Client: My target, sarcosine oxidase subunit gamma from Pseudomonadota, has a tryptophan on one of its strands that meets tryptophans from a 72-residue minibinder.

The target is: MSELANNVKNPSLEASERTGLTVTHVAARRGARASLDDVARAVFGVSLPSSPKAVEAKGALIVWTGPDQWLIVQKDGTGLDHYAELAKAFNGLASLVDVTDSRTIFRIAASRPSETLLRSMGIDFHDNSFWPGDVAITHVSHLGVIVWRLPDGTAYDFACARTYSRDFADWLRKSVA

The starting binder is: SRRLRRRFERVYRKALRRFRRSLERLYGKDIEVSETVEILEFDDEPWVRVTFSAPEVDFSYELWLRLEDFEN

Here is the predicted structure of the unmutated complex.
Amino acid sequence: MSELANNVKNPSLEASERTGLTVTHVAARRGARASLDDVARAVFGVSLPSSPKAVEAKGALIVWTGPDQWLIVQKDGTGLDHYAELAKAFNGLASLVDVTDSRTIFRIAASRPSETLLRSMGIDFHDNSFWPGDVAITHVSHLGVIVWRLPDGTAYDFACARTYSRDFADWLRKSVA
Amino acid sequence: SRRLRRRFERVYRKALRRFRRSLERLYGKDIEVSETVEILEFDDEPWVRVTFSAPEVDFSYELWLRLEDFEN
Repeated sequence: MSELANNVKNPSLEASERTGLTVTHVAARRGARASLDDVARAVFGVSLPSSPKAVEAKGALIVWTGPDQWLIVQKDGTGLDHYAELAKAFNGLASLVDVTDSRTIFRIAASRPSETLLRSMGIDFHDNSFWPGDVAITHVSHLGVIVWRLPDGTAYDFACARTYSRDFADWLRKSVA
Repeated sequence: SRRLRRRFERVYRKALRRFRRSLERLYGKDIEVSETVEILEFDDEPWVRVTFSAPEVDFSYELWLRLEDFEN
């Protein structure tokens, strides 16, 4: 799909819409969390995060989005149907939804934390800074926005519903300018 | 317990102050803030969700606290 970011630019932020991804929402079934973690360890080499963290493993970014809920972000380009493979692996243990076409992810390539950026987004409400691998759940103008800092600390990603991506990009530009 | 209650209140009050300060900085004035507290259980593990809301500017933030994090 074409990048919606082509119509929204913020050169001072070096922001870009991420494309060429498969994004899967995963929700553990009641009572299945331990078994789901066993399968995640077999598939990714790590269990699913149990706190607001993003973990990168074996070509996937696994983002906590709430208790027993995650987004799994994987790159396209192998002909492999990532969603189908996850649905097979997690069969009976989780509810999965392919949200690739319903979510937009913006990336701001910032290798150092920005206190102003974090405060403007309302995600620095703790004693601690927003660390690599941290996740924040926010709402802007009733729009749910999930923010994460990459585990390697090189960028910040912002996920929102695709129908609101232009409005969110405008908000983001105003918040960091 | 009373000790757990006081620790929880300290954490959320501090978070509320930071939320207010962030909004004041962004908008250049005091912004009315409200909060709601919900106790939710997932596989018998209790979580507390504190939602700080600023309806005047259509913004809110969710603070998620796991009870286990206060046991130590």

How do they fit together?

Consultant: Every structure and outcome here is computed, and none is measured in an assay. Target Trp64 and Pro67 pack against binder Trp47 and Trp64. The binder's third strand pairs with the target's backbone at Ile137, His139 and Ser141, while its first helix lies against the target loop around Phe125.

Client: With that binder as the baseline, what does Lys14Glu + Ala15Glu + Arg25His + Phe59Val do?

Consultant: It is predicted to destabilize the complex, leaving no reliable pose. On the binder's helix, Lys14 forms a salt bridge with target Asp127, which glutamate would likely repel. Ala15 rests on target Phe125, and Arg25 sits near the like-charged target Arg119. On the third strand, valine offers less surface than Phe59 to target Met121 and Val140. These effects can't be separated.

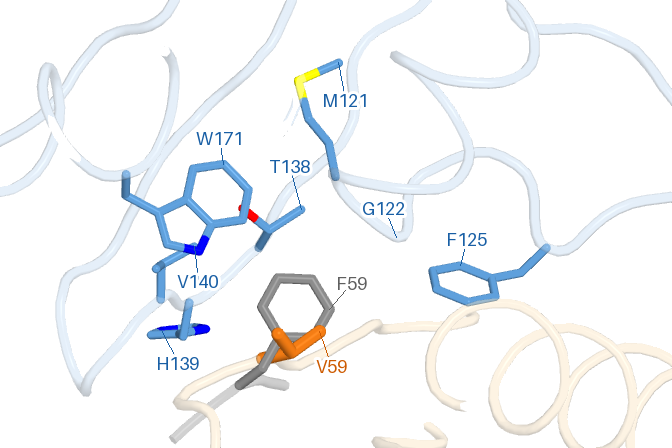
Phe59Val laid onto the baseline pose near target Met121, Thr138 and Val140, with the old side chain gray, the new one orange and target residues blue. The close-ups each come from a single predicted structure, whose polar contacts are dashed; a bond that most other predictions lack is treated as absent in the text.

Client: What about Trp64Leu alone?

Consultant: That is also predicted to destabilize the complex, and the placement becomes uncertain. This third-strand tryptophan packs against target Trp64 and Pro67. Leucine is hydrophobic too, but probably can't replace a broad, flat ring.

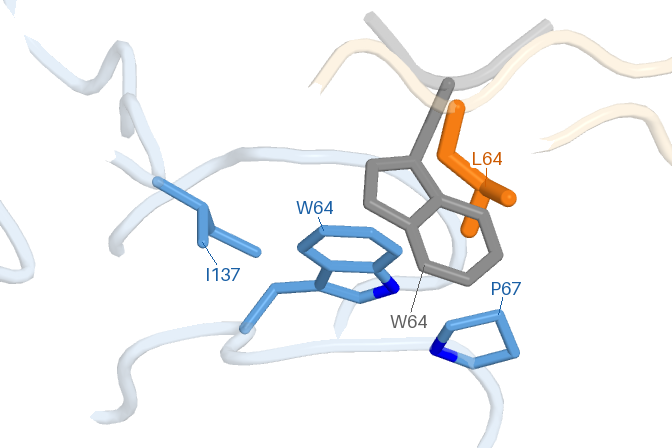
Trp64Leu laid onto the baseline pose beside target Trp64 and Pro67.

Client: And Leu26Glu + Phe59His + Ser60Pro + Tyr61Gln?

Consultant: The prediction is a less stable complex, with no trustworthy pose. Helix residue Leu26 only grazes target Ser120, but the others belong to the pairing strand. Proline lacks the backbone NH that Ser60 can offer target His139. Histidine and glutamine also put polar groups where the baseline covers target Met121, Ile123 and Phe125. Any of these could contribute.

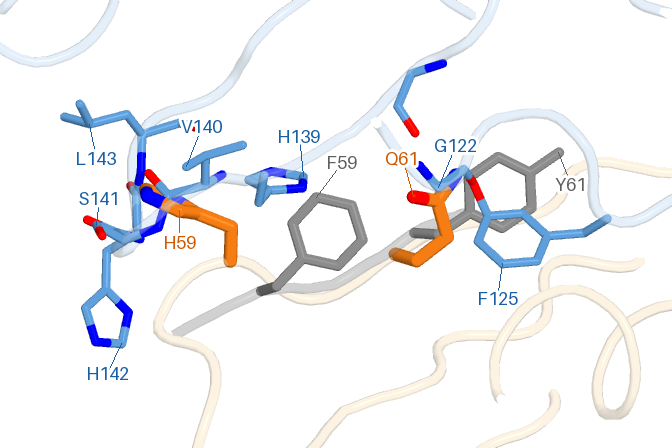
Phe59His and Tyr61Gln laid onto the baseline pose near target Phe125, Ile137 and Val140.

Client: How does Lys14Arg + Arg18Lys + Phe42Leu + Arg66Leu fare?

Consultant: This step is predicted to destabilize the complex, and its geometry is unresolved. The helix swaps preserve charge, though lysine may not reproduce Arg18's hydrogen bond to the backbone of target His126. On the strands, Phe42 gives up the ring that meets target Pro67, and leucine can't make Arg66's side-chain hydrogen bonds to target Ser50.

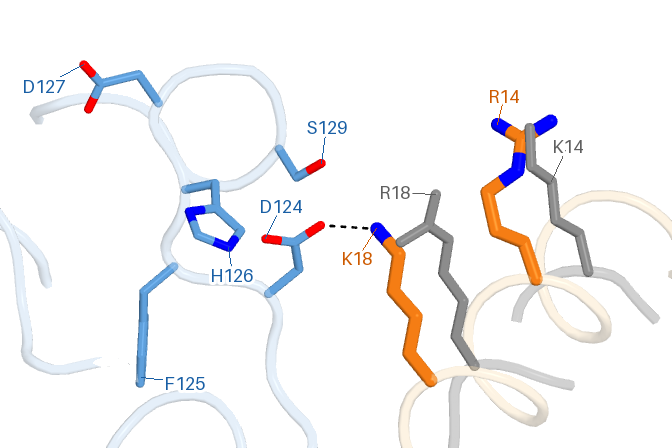
Arg18Lys and Lys14Arg near target Asp124, His126 and Asp127.

Client: What happens with Arg18Lys + Phe42Asn + Leu63Phe?

Consultant: Destabilization is predicted, again without a dependable pose. Asparagine puts a polar group by target Pro67, and phenylalanine enlarges a third-strand residue that only brushes target His126. Arg18Lys recurs, but always with other mutations, so its own effect is unknown.

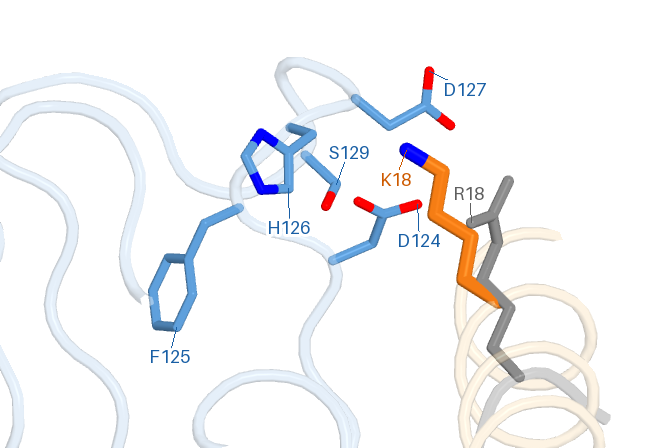
Arg18Lys beside target Phe125, His126 and Asp127.

Client: And Arg66Tyr by itself?

Consultant: It is predicted to destabilize the complex, with no clear placement. Binder Arg66 hydrogen-bonds to both the backbone and side chain of target Ser50. A rigid tyrosine may fit poorly there, though the cause remains uncertain.

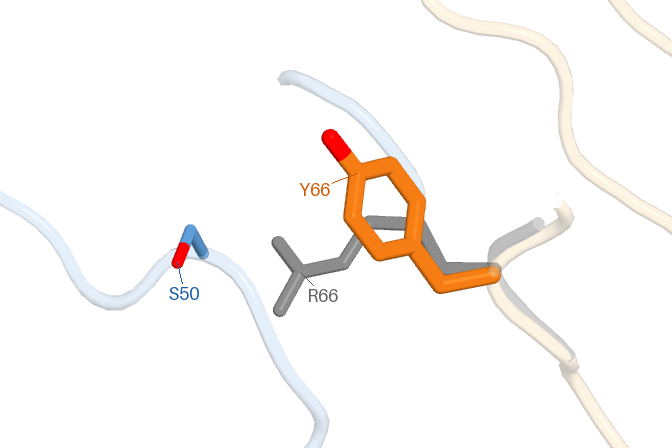
Arg66Tyr laid onto the baseline pose next to target Ser50.

Client: What of Phe59Tyr + Glu62Phe + Leu63Thr + Arg66Gln?

Consultant: The complex is predicted to lose stability, and no convincing pose emerges. All lie on the binder's third strand. Tyrosine brings a hydroxyl toward target Met121 and Val140, and phenylalanine adds bulk where Glu62 pairs with target Ile137. Threonine replaces a marginal contact, while glutamine has less reach toward target Ser50. No single cause stands out.

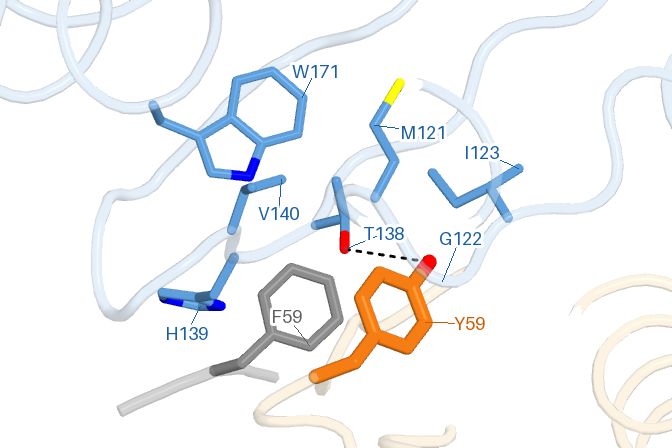
Phe59Tyr among target Met121, Thr138, Val140 and Trp171.

Client: What does Ser22Asn do?

Consultant: It is predicted to stabilize the complex greatly, and it becomes the baseline. On the helix, Ser22 only skims target Arg119 and Phe125. Asparagine packs against target Ser120 and hydrogen-bonds to target Asn128, which binder Arg18 now touches too. Binder Phe59 loses contact with target Gly122. The longer polar side chain seems to anchor the helix where serine falls short.

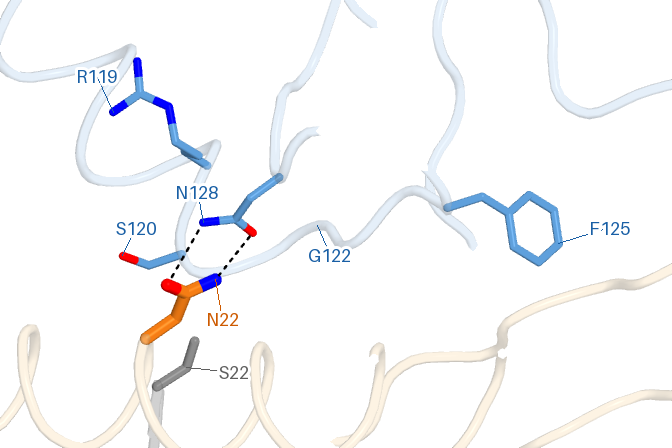
Ser22Asn with target Arg119, Ser120, Phe125 and Asn128.

Client: From there, what about Ala15Arg + Phe42Val + Phe59Ile + Glu68Lys?

Consultant: Together they are predicted to stabilize the complex, and they carry forward. Ala15, by now hardly touching the target, becomes an arginine that forms a salt bridge with target Asp124. Val42 keeps target Pro67 and adds Asp68. Ile59 trades the ring's contacts with target Met121, Thr138, Val140 and Trp171 for Ser120, while Lys68, in a loop, has no lasting partner. The pose shifts, bringing binder Leu26 against target Arg119. The salt bridge plausibly helps, but isn't tested alone.

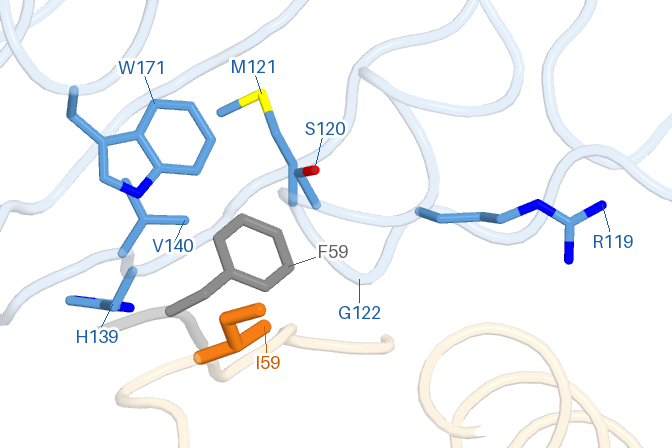
Phe59Ile near target Ser120, Met121, Val140 and Trp171.

Client: And Arg7Lys + Asp43Ser + Asp44Gly + Tyr61Leu?

Consultant: A large destabilization is predicted, so the baseline stays. Helix position 7 has no steady contact either way. In the binder's loop, Ser43 hydrogen-bonds to target Asp68 but gives up target Arg30 and Gly31, and Gly44 loses the salt bridge to that arginine. Leu61 only grazes the surface where tyrosine packs on target Ile123 and Ala136. Binder Arg15's salt bridge goes too, so the loss is probably spread across the interface.

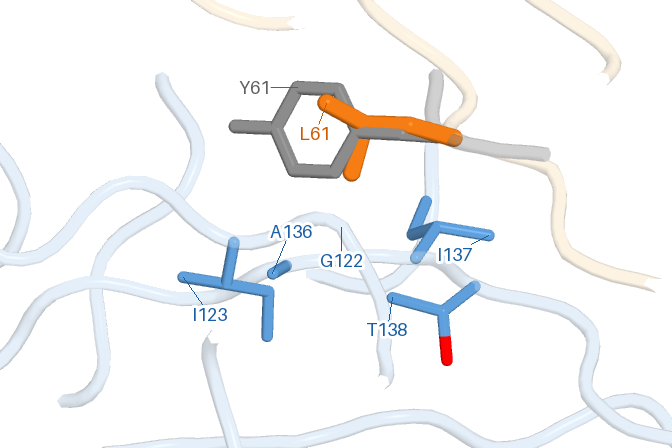
Tyr61Leu near target Ile123, Ala136 and Ile137.

Client: How about Leu23Phe + Leu26Gln + Asp43Glu?

Consultant: This step is predicted to destabilize the complex sharply. Locally it looks harmless: on the helix, Phe23 reaches target Gly122, and Gln26 swaps packing on target Arg119 and Ser120 for a hydrogen bond to the serine. Glu43 keeps target Arg30 and Gly31. However, binder Arg15 loses target Asp124, perhaps because the helix sits differently. The contacts don't fully explain so large a loss.

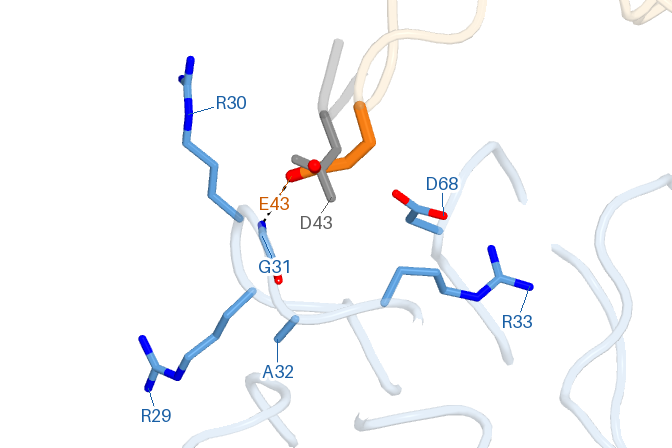
Asp43Glu beside target Arg30, Gly31 and Asp68.

Client: What does Arg18Glu do alone?

Consultant: It is predicted to destabilize the complex. In this baseline, binder Arg18 forms salt bridges with target Asp124 and Asp127 and packs on His126. Glutamate loses the bridges and sets its own negative charge beside Asp124. Repulsion from this acidic loop is a likely reason.

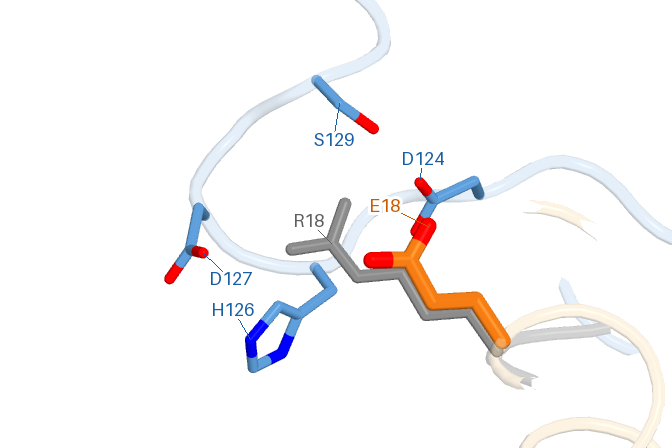
Arg18Glu facing target Asp124, His126 and Asp127.

Client: And Arg15Leu + Arg21Leu + Leu26Val + Glu62Thr?

Consultant: The predicted complex is far less stable. Leu15 can't form the salt bridge and scarcely reaches target Asp124. Leu21 gains packing on target His126, Val26 and Thr62 keep their predecessors' contacts, and binder Arg66 loses a hydrogen bond to target Ser50. The bridge from position 15 is missing in each large loss from this baseline, which suggests it matters without proving it.

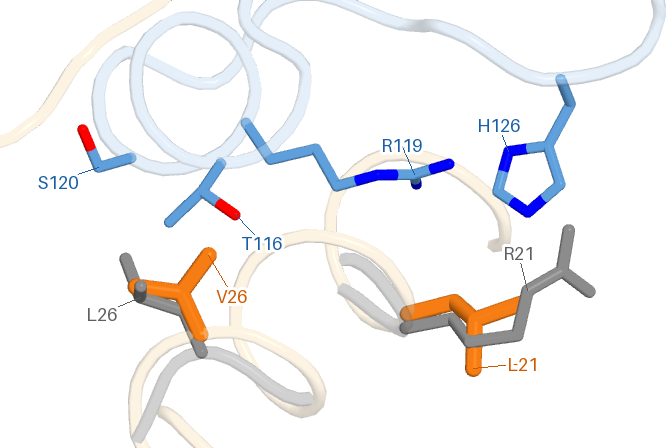
Leu26Val and Arg21Leu near target Arg119, Ser120 and His126.

Client: What about Arg25Glu + Trp47Met + Trp64Asp?

Consultant: These are predicted to destabilize the complex, and the binder adopts a different pose. Glu25 removes the like charge near target Arg119 but finds no steady partner. With both strand tryptophans gone, Met47 meets target Thr163, and Asp64 pairs with the backbone of target Asp101. The rings on target Trp64 and Pro67 probably help hold the binder in place, consistent with Trp64Leu.

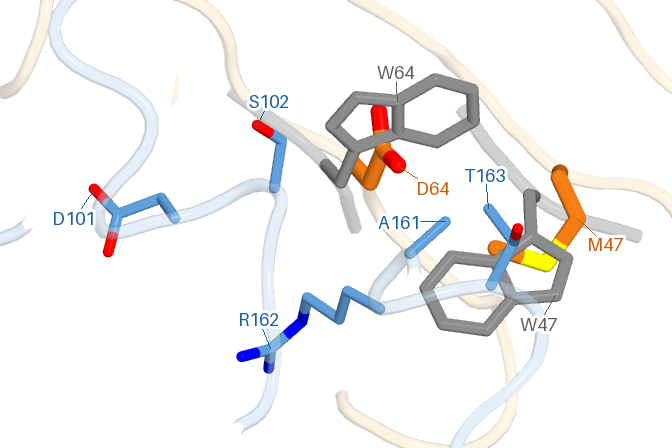
Trp64Asp and Trp47Met, with the old binder laid onto the new pose, near target Asp101, Ser102 and Thr163.

Client: And Lys14Arg + Arg18Asn + Leu26Ala?

Consultant: This helix combination is predicted to stabilize the complex, and it becomes the baseline. Lys14 has no steady contact by this point, whereas arginine bridges to target Asp127. Asn18 gives up its salt bridges but hydrogen-bonds to target Asp124, and Ala26 still packs on target Arg119 and Ser120. Binder Asn22 gains a hydrogen bond to target His126, and Leu23 reaches target Gly122, perhaps because the helix settles closer. Binder Arg66's bond to target Ser50 is lost, so it appears dispensable here. No one mutation can take the credit.

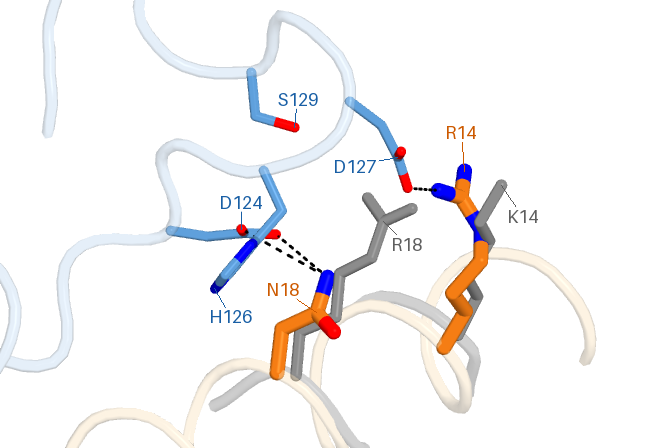
Arg18Asn and Lys14Arg with target Asp124, His126 and Asp127.

Client: Which design is best overall?

Consultant: That last baseline, whose complex is predicted to be far more stable than the starting one, with a confidently modelled interface. It carries Lys14Arg + Ala15Arg + Arg18Asn + Ser22Asn + Leu26Ala + Phe42Val + Phe59Ile + Glu68Lys.

Its sequence is: SRRLRRRFERVYRRRLRNFRRNLERAYGKDIEVSETVEILEVDDEPWVRVTFSAPEVDISYELWLRLKDFEN

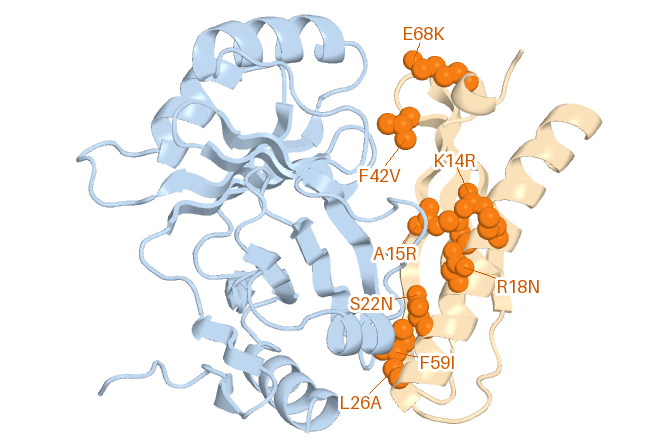
The final complex, with the target pale blue, the binder pale orange and side chains that differ from the start as orange spheres.

Client: So what does this target want from a binder?

Consultant: On the helix, the predictions favor asparagine at 22, the only gain traced to one mutation. They also favor arginines at 14 and 15 for target Asp127 and Asp124, a hydrogen-bond donor at 18, and a small nonpolar residue at 26, though those choices come from combinations.

Elsewhere they favor tryptophans at 47 and 64 against target Trp64 and Pro67, and aspartates at 43 and 44 by target Arg30. Positions 58, 60 and 62 should keep their backbone pairing, with isoleucine at 59 and tyrosine at 61 covering target Met121, Val140 and Ile123.

The clearest things to avoid are negative charge facing the target's acidic loop and loss of the ring at binder position 64. Tyrosine at 66 also fares poorly in the starting design, and proline in the pairing strand is a likely risk.